Q: The target is a PemK/MazF family toxin from a type II toxin-antitoxin system of Methanosarcinales: MTIYEQGDIVLVPFPFTDLTAVKKRPALVVSANWYNKRYRDVVLVAVTSRVPHILDELDYRITESDFKTGKLYKDSVVKLGKVFTIENSLIHRKVCGLRSQTMEEILDRLDGVYREHVV

The starting binder is a nanobody: QVQLVESGGGLVQAGGSLTLSCVASGRPISNYVVGWFRQAPGKEREFVAAINVSGDETNYADSVKGRFTISRDDAKNTVYLQMNSLKPEETAVYYCAAGTVLSVGALRSRAKYWGQGTQVTVSS

Predicted starting complex, target first:
């Protein structure tokens, strides 16, 4: 069983209206490594090549300097509001990995989605 | 990782105007809430203005409201501070700052990246 790590961008099946074809889409592993080793599910955030003209606070643009290993072929955005889980056996493969500094920024922003900061 | 460089400071007479620029490199400025802070000699650094990621929310210190305007141009990787009707007490080093926070309010305490500053001197 392949163990995926926090910061991996992986291909996952994403059903479309045509039930005869299931397209694979990139997603970012955001669950911690201790979680990924212990449980069969991983927590993912959607990644899209549809880059909006103006980013909002839930969009994180990935640039070429953000990759530790590999890269994405197209300009991409991490959609911080589109969190989901899948069983790790459904992950097709790892495509690339983000640098730890990039993941730190993404996790800081994800904290703001879940934790109410009163200041 | 993201580097911020301020420019546009200088000497200006009281009542005059200046535009400060903050140019980002290394990372796109579009990922950040961005703000301006200033520090006068012998004083603590203070908040001036902030703008959120999308640009539709801004926040200003009470002392500059109505006179200063923050804006962003993400295509140029730049944030601006338009300063009008400048007062001598606004003489300070002005710093650009950025954070990975969700709101302009959070930038005051959670700014992570800082420029080296640009001097603004307002003569009476």
């Amino acid at each position: 069983m392949t163990i995926y790590e926090q910061g991996d961008i992986v291909l996952v099946p994403f059903p479309f209206t045509d039930l005869t074809a299931v397209k694979k889409r990139p997603a970012l592993v955001v669950s911690a490594n201790w979680y990924n080793k212990r449980y069969r599910d991983v927590v993912l955030v959607a990644v899209t090549s549809r880059v909006p003209h103006i980013l909002d606070e839930l969009d994180y643009r990935i640039t070429e300097s953000d990759f530790k290993t590999g890269k994405l072929y197209k300009d991409s955005v991490v959609k911080l509001g589109k969190v989901f889980t899948i069983e790790n056996s459904l992950i097709h493969r790892k495509v690339c990995g983000l640098r730890s500094q990039t993941m730190e920024e993404i996790l800081d922003r994800l904290d703001g989605v879940y934790r109410e900061h009163v200041v | 990782q993201v580097q911020l460089v301020e420019s546009g400071g200088g000497l200006v007479q009281a009542g005059g105007s200046l535009t400060l620029s903050c140019v980002a490199s290394g990372r796109p400025i579009s990922n950040y809430v961005v703000g301006w802070f200033r520090q006068a000699p012998g004083k603590e650094r203070e908040f001036v203005a902030a703008i959120n990621v999308s640009g539709d929310e801004t926040n200003y210190a009470d002392s500059v409201k109505g006179r200063f305007t923050i804006s962003r141009d993400d295509a140029k990787n730049t944030v601006y501070l338009q300063m009008n009707s400048l007062k001598p007490e606004e003489t300070a080093v002005y710093y650009c700052a950025a954070g990975t926070v969700l709101s302009v309010g959070a930038l005051r305490s959670r700014a992570k990246y800082w420029g080296q500053g640009t001097q603004v001197t307002v003569s009476s």

Where do they meet?

A: Numbering each chain sequentially, without an antibody scheme, the site spans the target's loop and strand from Ile54 to Thr63, helical Ser65 and Asp66, a helix from Gln101 to Val113, and the tail from His117 to Val119. All structures and outcomes are computed, with each effect judged from a prediction model's score and nothing measured in a lab.

Q: What does the binder mutation Ser109 to Val do in CDR3?

A: It is predicted to destabilize the complex greatly and is dropped. The variant cannot be placed reliably, and since the serine has no steady target contact, the contacts don't explain why.

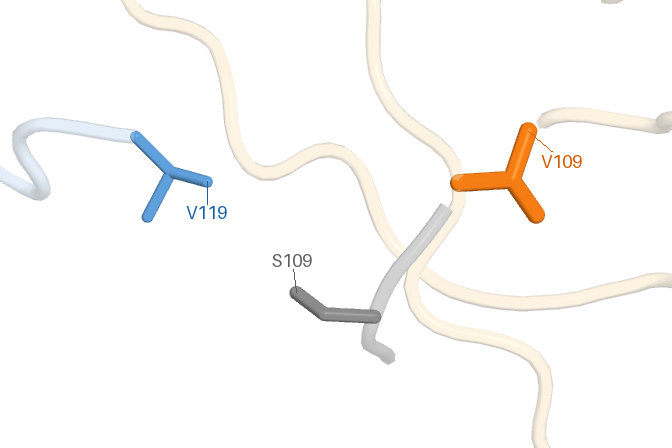
Ser109 to Val is overlaid on the earlier pose near target Val119, with the old side chain gray, the new one orange and target residues blue. Only one of the repeated predictions is pictured each time, with dashes for its possible hydrogen bonds; the text counts only contacts that most of the models share.

Q: And Thr100 to Ile with Leu102 to Pro, also in CDR3?

A: The pair is inferior by the score. Thr100 hydrogen-bonds to target Asp108, and Leu102 lies against target Glu57, Arg109, Gly112 and Val113. The variant's position is uncertain, and neither mutation can be blamed alone.

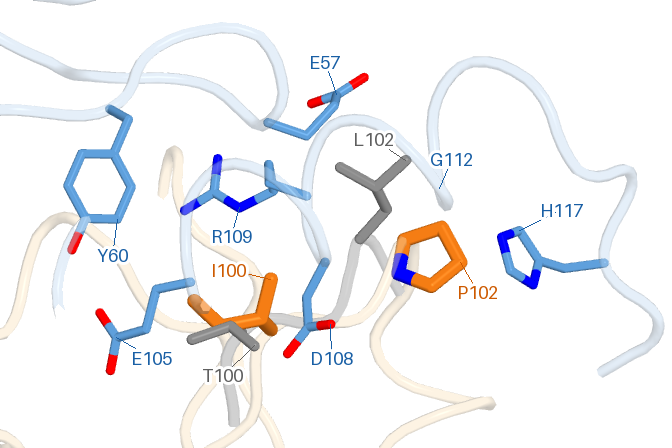
Thr100 to Ile and Leu102 to Pro appear with target residues including Glu57, Asp108 and Arg109.

Q: What about Val101 to Ala, between them?

A: The score is about level, so valine stays. It only grazes target Arg109, while alanine's backbone hydrogen-bonds to target Asp108, whose salt bridge shifts from binder Lys112 to binder Arg110.

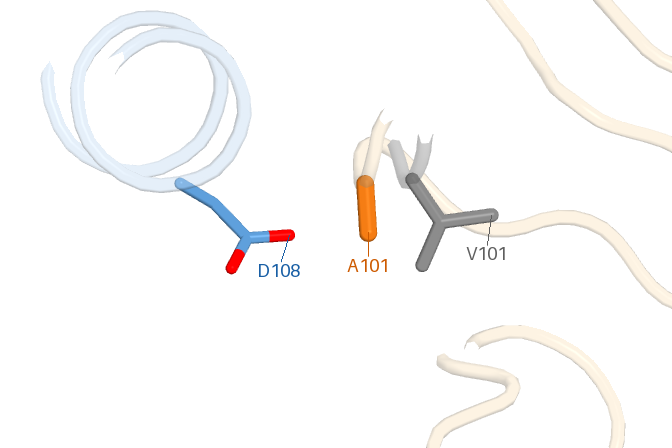
Val101 to Ala is shown beside target Asp108.

Q: How does Ser54 to Tyr fare in CDR2?

A: It is far inferior by the score. Serine rests against target Asp56, whereas tyrosine leaves no dependable pose, perhaps because its ring crowds that loop.

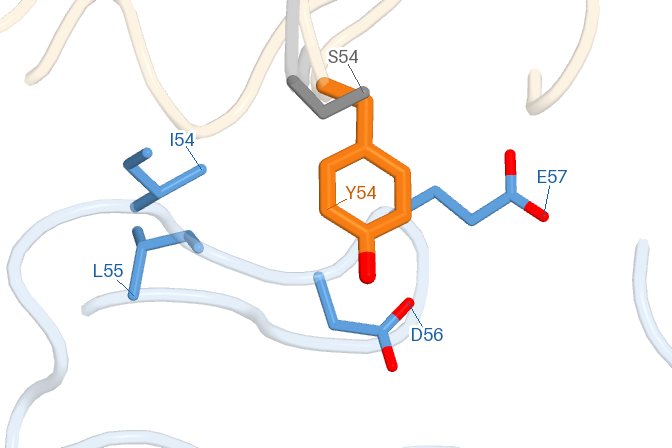
Ser54 to Tyr appears with target Ile54 through Glu57.

Q: And Arg27 to Ile in CDR1?

A: Strong destabilization is predicted. Arginine hydrogen-bonds to target Tyr60 and forms salt bridges with target Asp66 and Glu105. Isoleucine's side chain can do neither, which may be why its placement is uncertain.

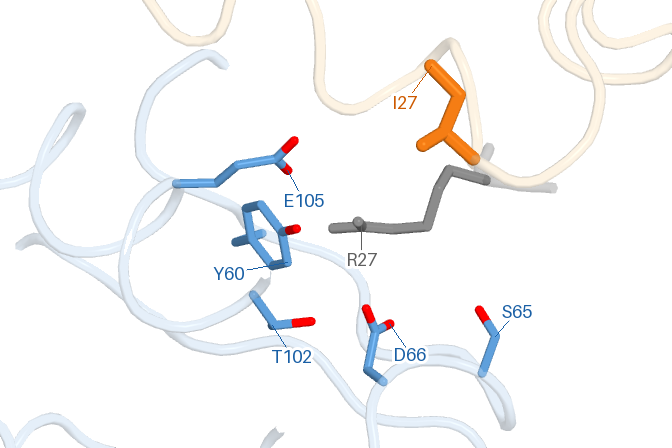
Arg27 to Ile is overlaid on the earlier pose near target Tyr60, Asp66 and Glu105.

Q: What happens with Thr100 to Leu?

A: It is predicted to stabilize the complex and gives the best design so far. Leucine gives up the hydrogen bond to target Asp108 but nestles among target Tyr60, Glu105, Asp108 and Arg109, its backbone bonding to the last. It probably exploits the nonpolar stems of those charged side chains.

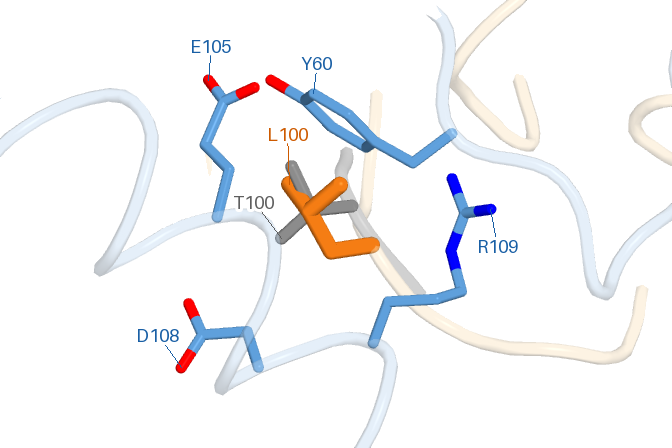
Thr100 to Leu is shown with target Tyr60, Glu105, Asp108 and Arg109.

Q: On that design, what does Val53 to Ile do in CDR2?

A: Predicted stability hardly changes, and valine remains. Both residues lean on target Leu55, Asp56 and Glu57, so the extra carbon finds no new partner.

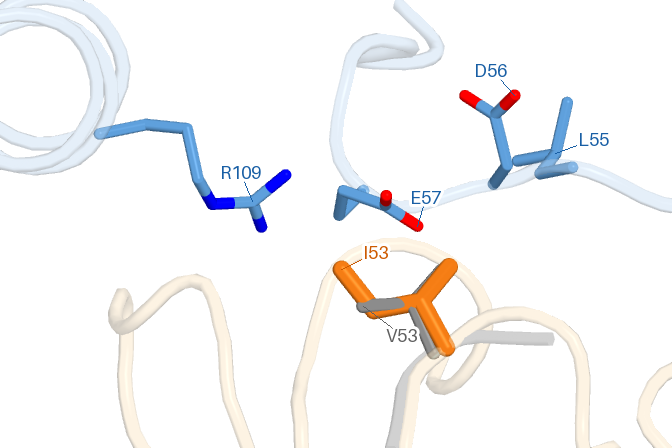
Val53 to Ile appears with target Leu55, Asp56, Glu57 and Arg109.

Q: And Tyr113 to Arg in CDR3?

A: By the score it is far inferior. Tyrosine lies against target Glu105 and hydrogen-bonds to it, while the arginine variant has no trustworthy pose. An opposite charge apparently cannot replace that fit.

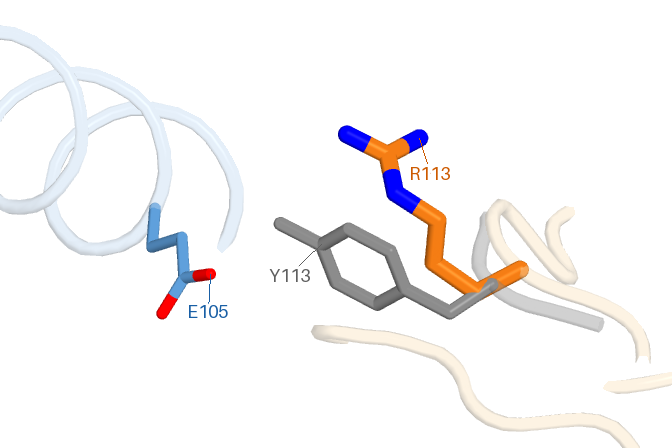
Tyr113 to Arg is shown beside target Glu105.

Q: What about binder Ser109 to Thr?

A: It scores about the same and is not kept. Serine now brushes target Val118, and threonine makes no steady contact. The contrast with valine suggests the hydroxyl matters, though that trial began from a different design.

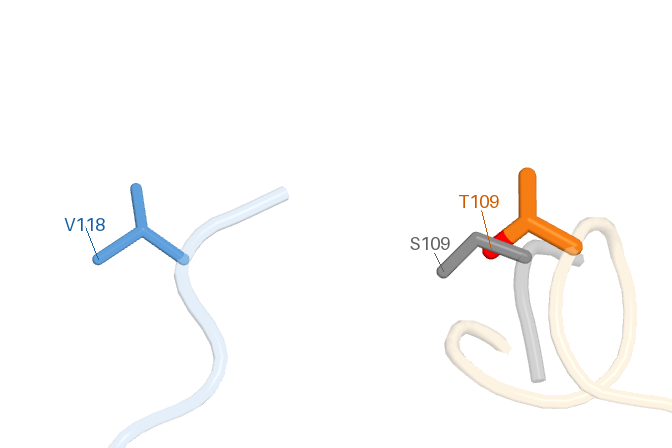
Ser109 to Thr appears near target Val118.

Q: How do Arg27 to Lys and, in CDR3, Ala106 to Leu fare together?

A: They are superior by the score, and both carry forward. Lysine preserves the salt bridges to target Asp66 and Glu105. Where alanine scarcely reaches target Val119, leucine covers it and target His117. That added packing may help, but neither mutation is tested alone.

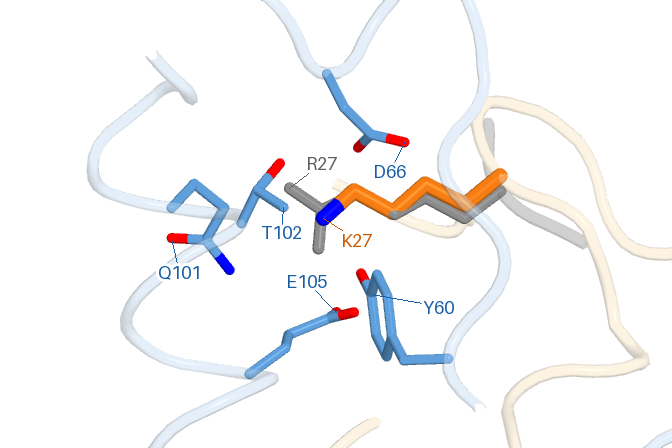
Arg27 to Lys is shown with target residues including Tyr60, Asp66 and Glu105.

Q: And the neighboring CDR3 mutation, Gly105 to Arg?

A: It is predicted to stabilize the complex and is kept. Glycine only skims target Val119, while arginine rests against it, plausibly through its long carbon chain. Binder Asn52 also gains packing against target Glu57.

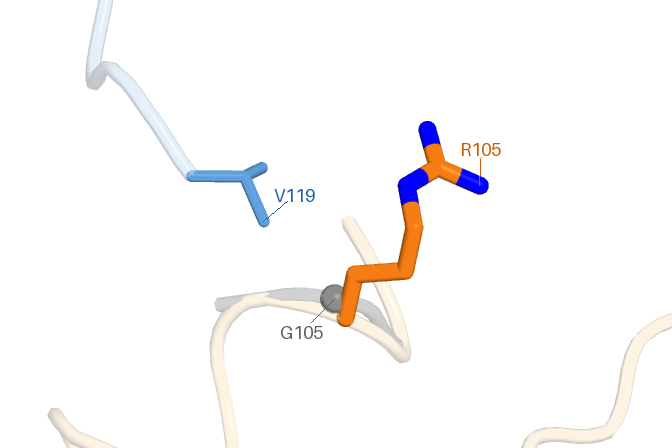
Gly105 to Arg appears beside target Val119.

Q: What does Leu100 to Ala do?

A: The prediction is a destabilized complex, so leucine stays. Alanine still touches target Glu105 and has a backbone bond to target Arg109, but packing against target Asp108 and Arg109 is lost. Leucine's reach seems to matter.

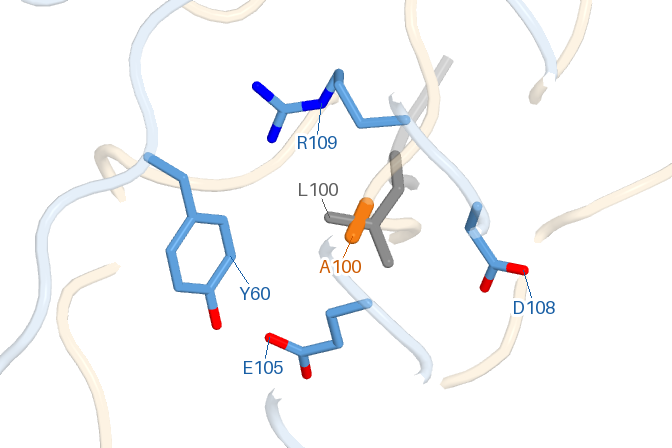
Leu100 to Ala is shown with target Tyr60, Glu105, Asp108 and Arg109.

Q: And Asn31 to Phe in CDR1 with Gly99 to Arg in CDR3?

A: This trial is far inferior by the score. Asparagine sits against target Tyr60 and hydrogen-bonds to the backbone of target Arg61, while glycine just reaches target Arg109. The variant cannot be placed with confidence, and either larger residue could be responsible.

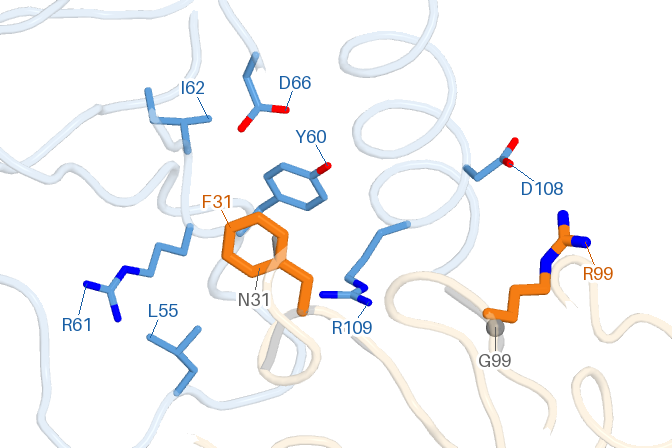
Asn31 to Phe and Gly99 to Arg are overlaid on the earlier pose near target Tyr60, Arg61 and Arg109.

Q: What about Ser54 to Val with Arg110 to Tyr in CDR3?

A: Together they are predicted to destabilize the complex. Serine's backbone bond to target Leu55 gives way to valine's packing against target Asp56 and Glu57, and binder Asn52 loses its hold on Glu57. Binder position 110 grazes target His117 either way. Disturbance of CDR2 is a possible cause, but it isn't isolated.

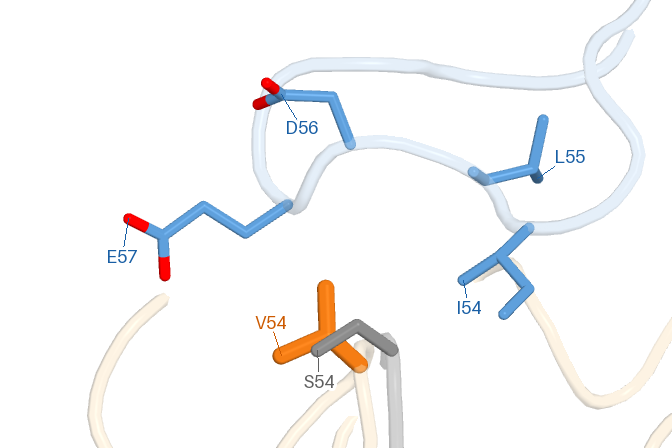
Ser54 to Val appears with target Ile54 through Glu57.

Q: And Ser30 to Glu in CDR1 with Ala111 to Pro in CDR3?

A: The pair is superior by the score and joins the best design so far. Glutamate keeps serine's contact with target Leu55 and adds a salt bridge to target Arg61, although binder Asn52 lets go of target Glu57 here too. Neither alanine nor proline steadily touches the target. The new charge pair, a stiffer loop or both could contribute.

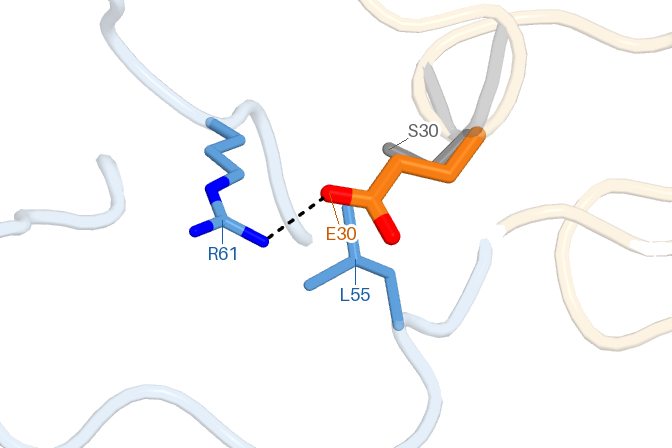
Ser30 to Glu is shown with target Leu55 and Arg61.

Q: How does Tyr32 to Ile fare in CDR1?

A: It is predicted to destabilize the complex severely. Tyrosine presses against target Glu105 and hydrogen-bonds to it. Isoleucine lacks both ring and hydroxyl, which may explain why no reliable pose emerges.

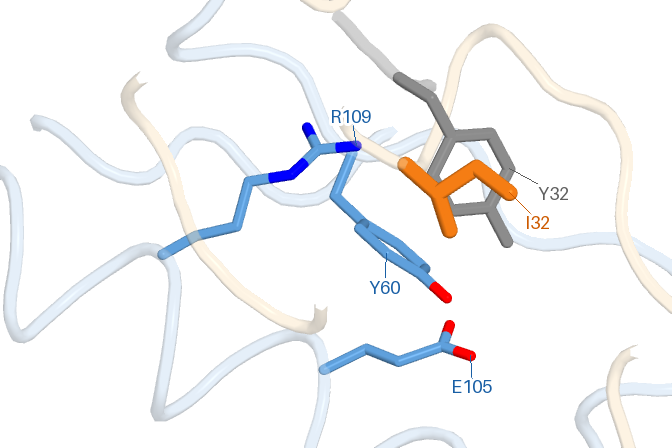
Tyr32 to Ile appears with target Tyr60, Glu105 and Arg109.

Q: And Leu102 to Val?

A: Valine is superior by the score and is kept. It retains contact with target Glu57 and Gly112 but loses target Leu58, Arg109 and Val113, while the backbone of binder Val101 gains a hydrogen bond to target Arg109. A smaller side chain may let the loop settle better.

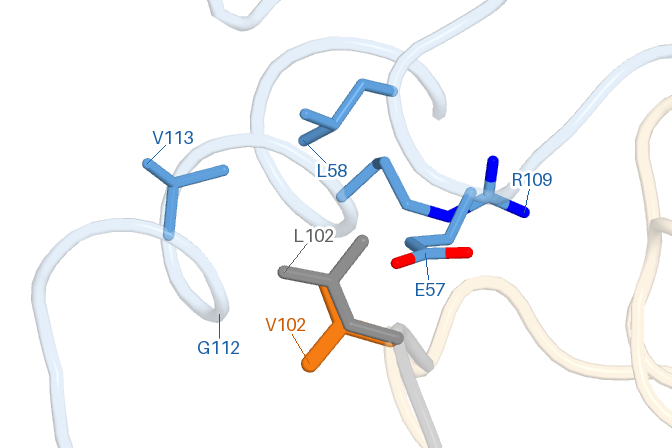
Leu102 to Val is shown with target Glu57, Leu58, Arg109, Gly112 and Val113.

Q: Which design is best overall?

A: It combines Arg27 to Lys, Ser30 to Glu, Thr100 to Leu, Leu102 to Val, Gly105 to Arg, Ala106 to Leu and Ala111 to Pro. Far superior to the start by the score, with a confidently predicted interface, it reads: QVQLVESGGGLVQAGGSLTLSCVASGKPIENYVVGWFRQAPGKEREFVAAINVSGDETNYADSVKGRFTISRDDAKNTVYLQMNSLKPEETAVYYCAAGLVVSVRLLRSRPKYWGQGTQVTVSS

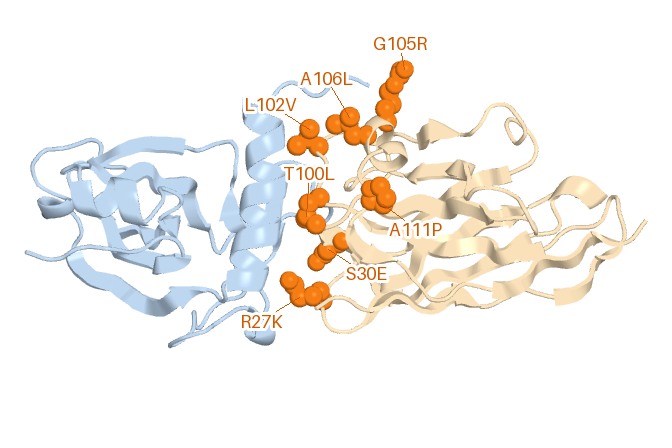
The final complex shows the target pale blue, the binder pale orange and the mutated side chains as orange spheres.

Q: What does this target want from a binder?

A: The predictions favor surrounding target Glu105 with binder Tyr32, Tyr113 and a positive residue at 27 that also reaches target Asp66. Along the target's helix, they prefer leucine at binder position 100 and the smaller valine at 102. Long side chains, binder Arg105 and Leu106, cover the target's tail, while binder Glu30 and Asn31 engage target Arg61, though the evidence for Leu106, Glu30 and Asn31 comes from paired mutations.

They argue against replacing either tyrosine, removing the charge at binder position 27, shrinking 100, or putting a bulky ring at 54 or valine at 109.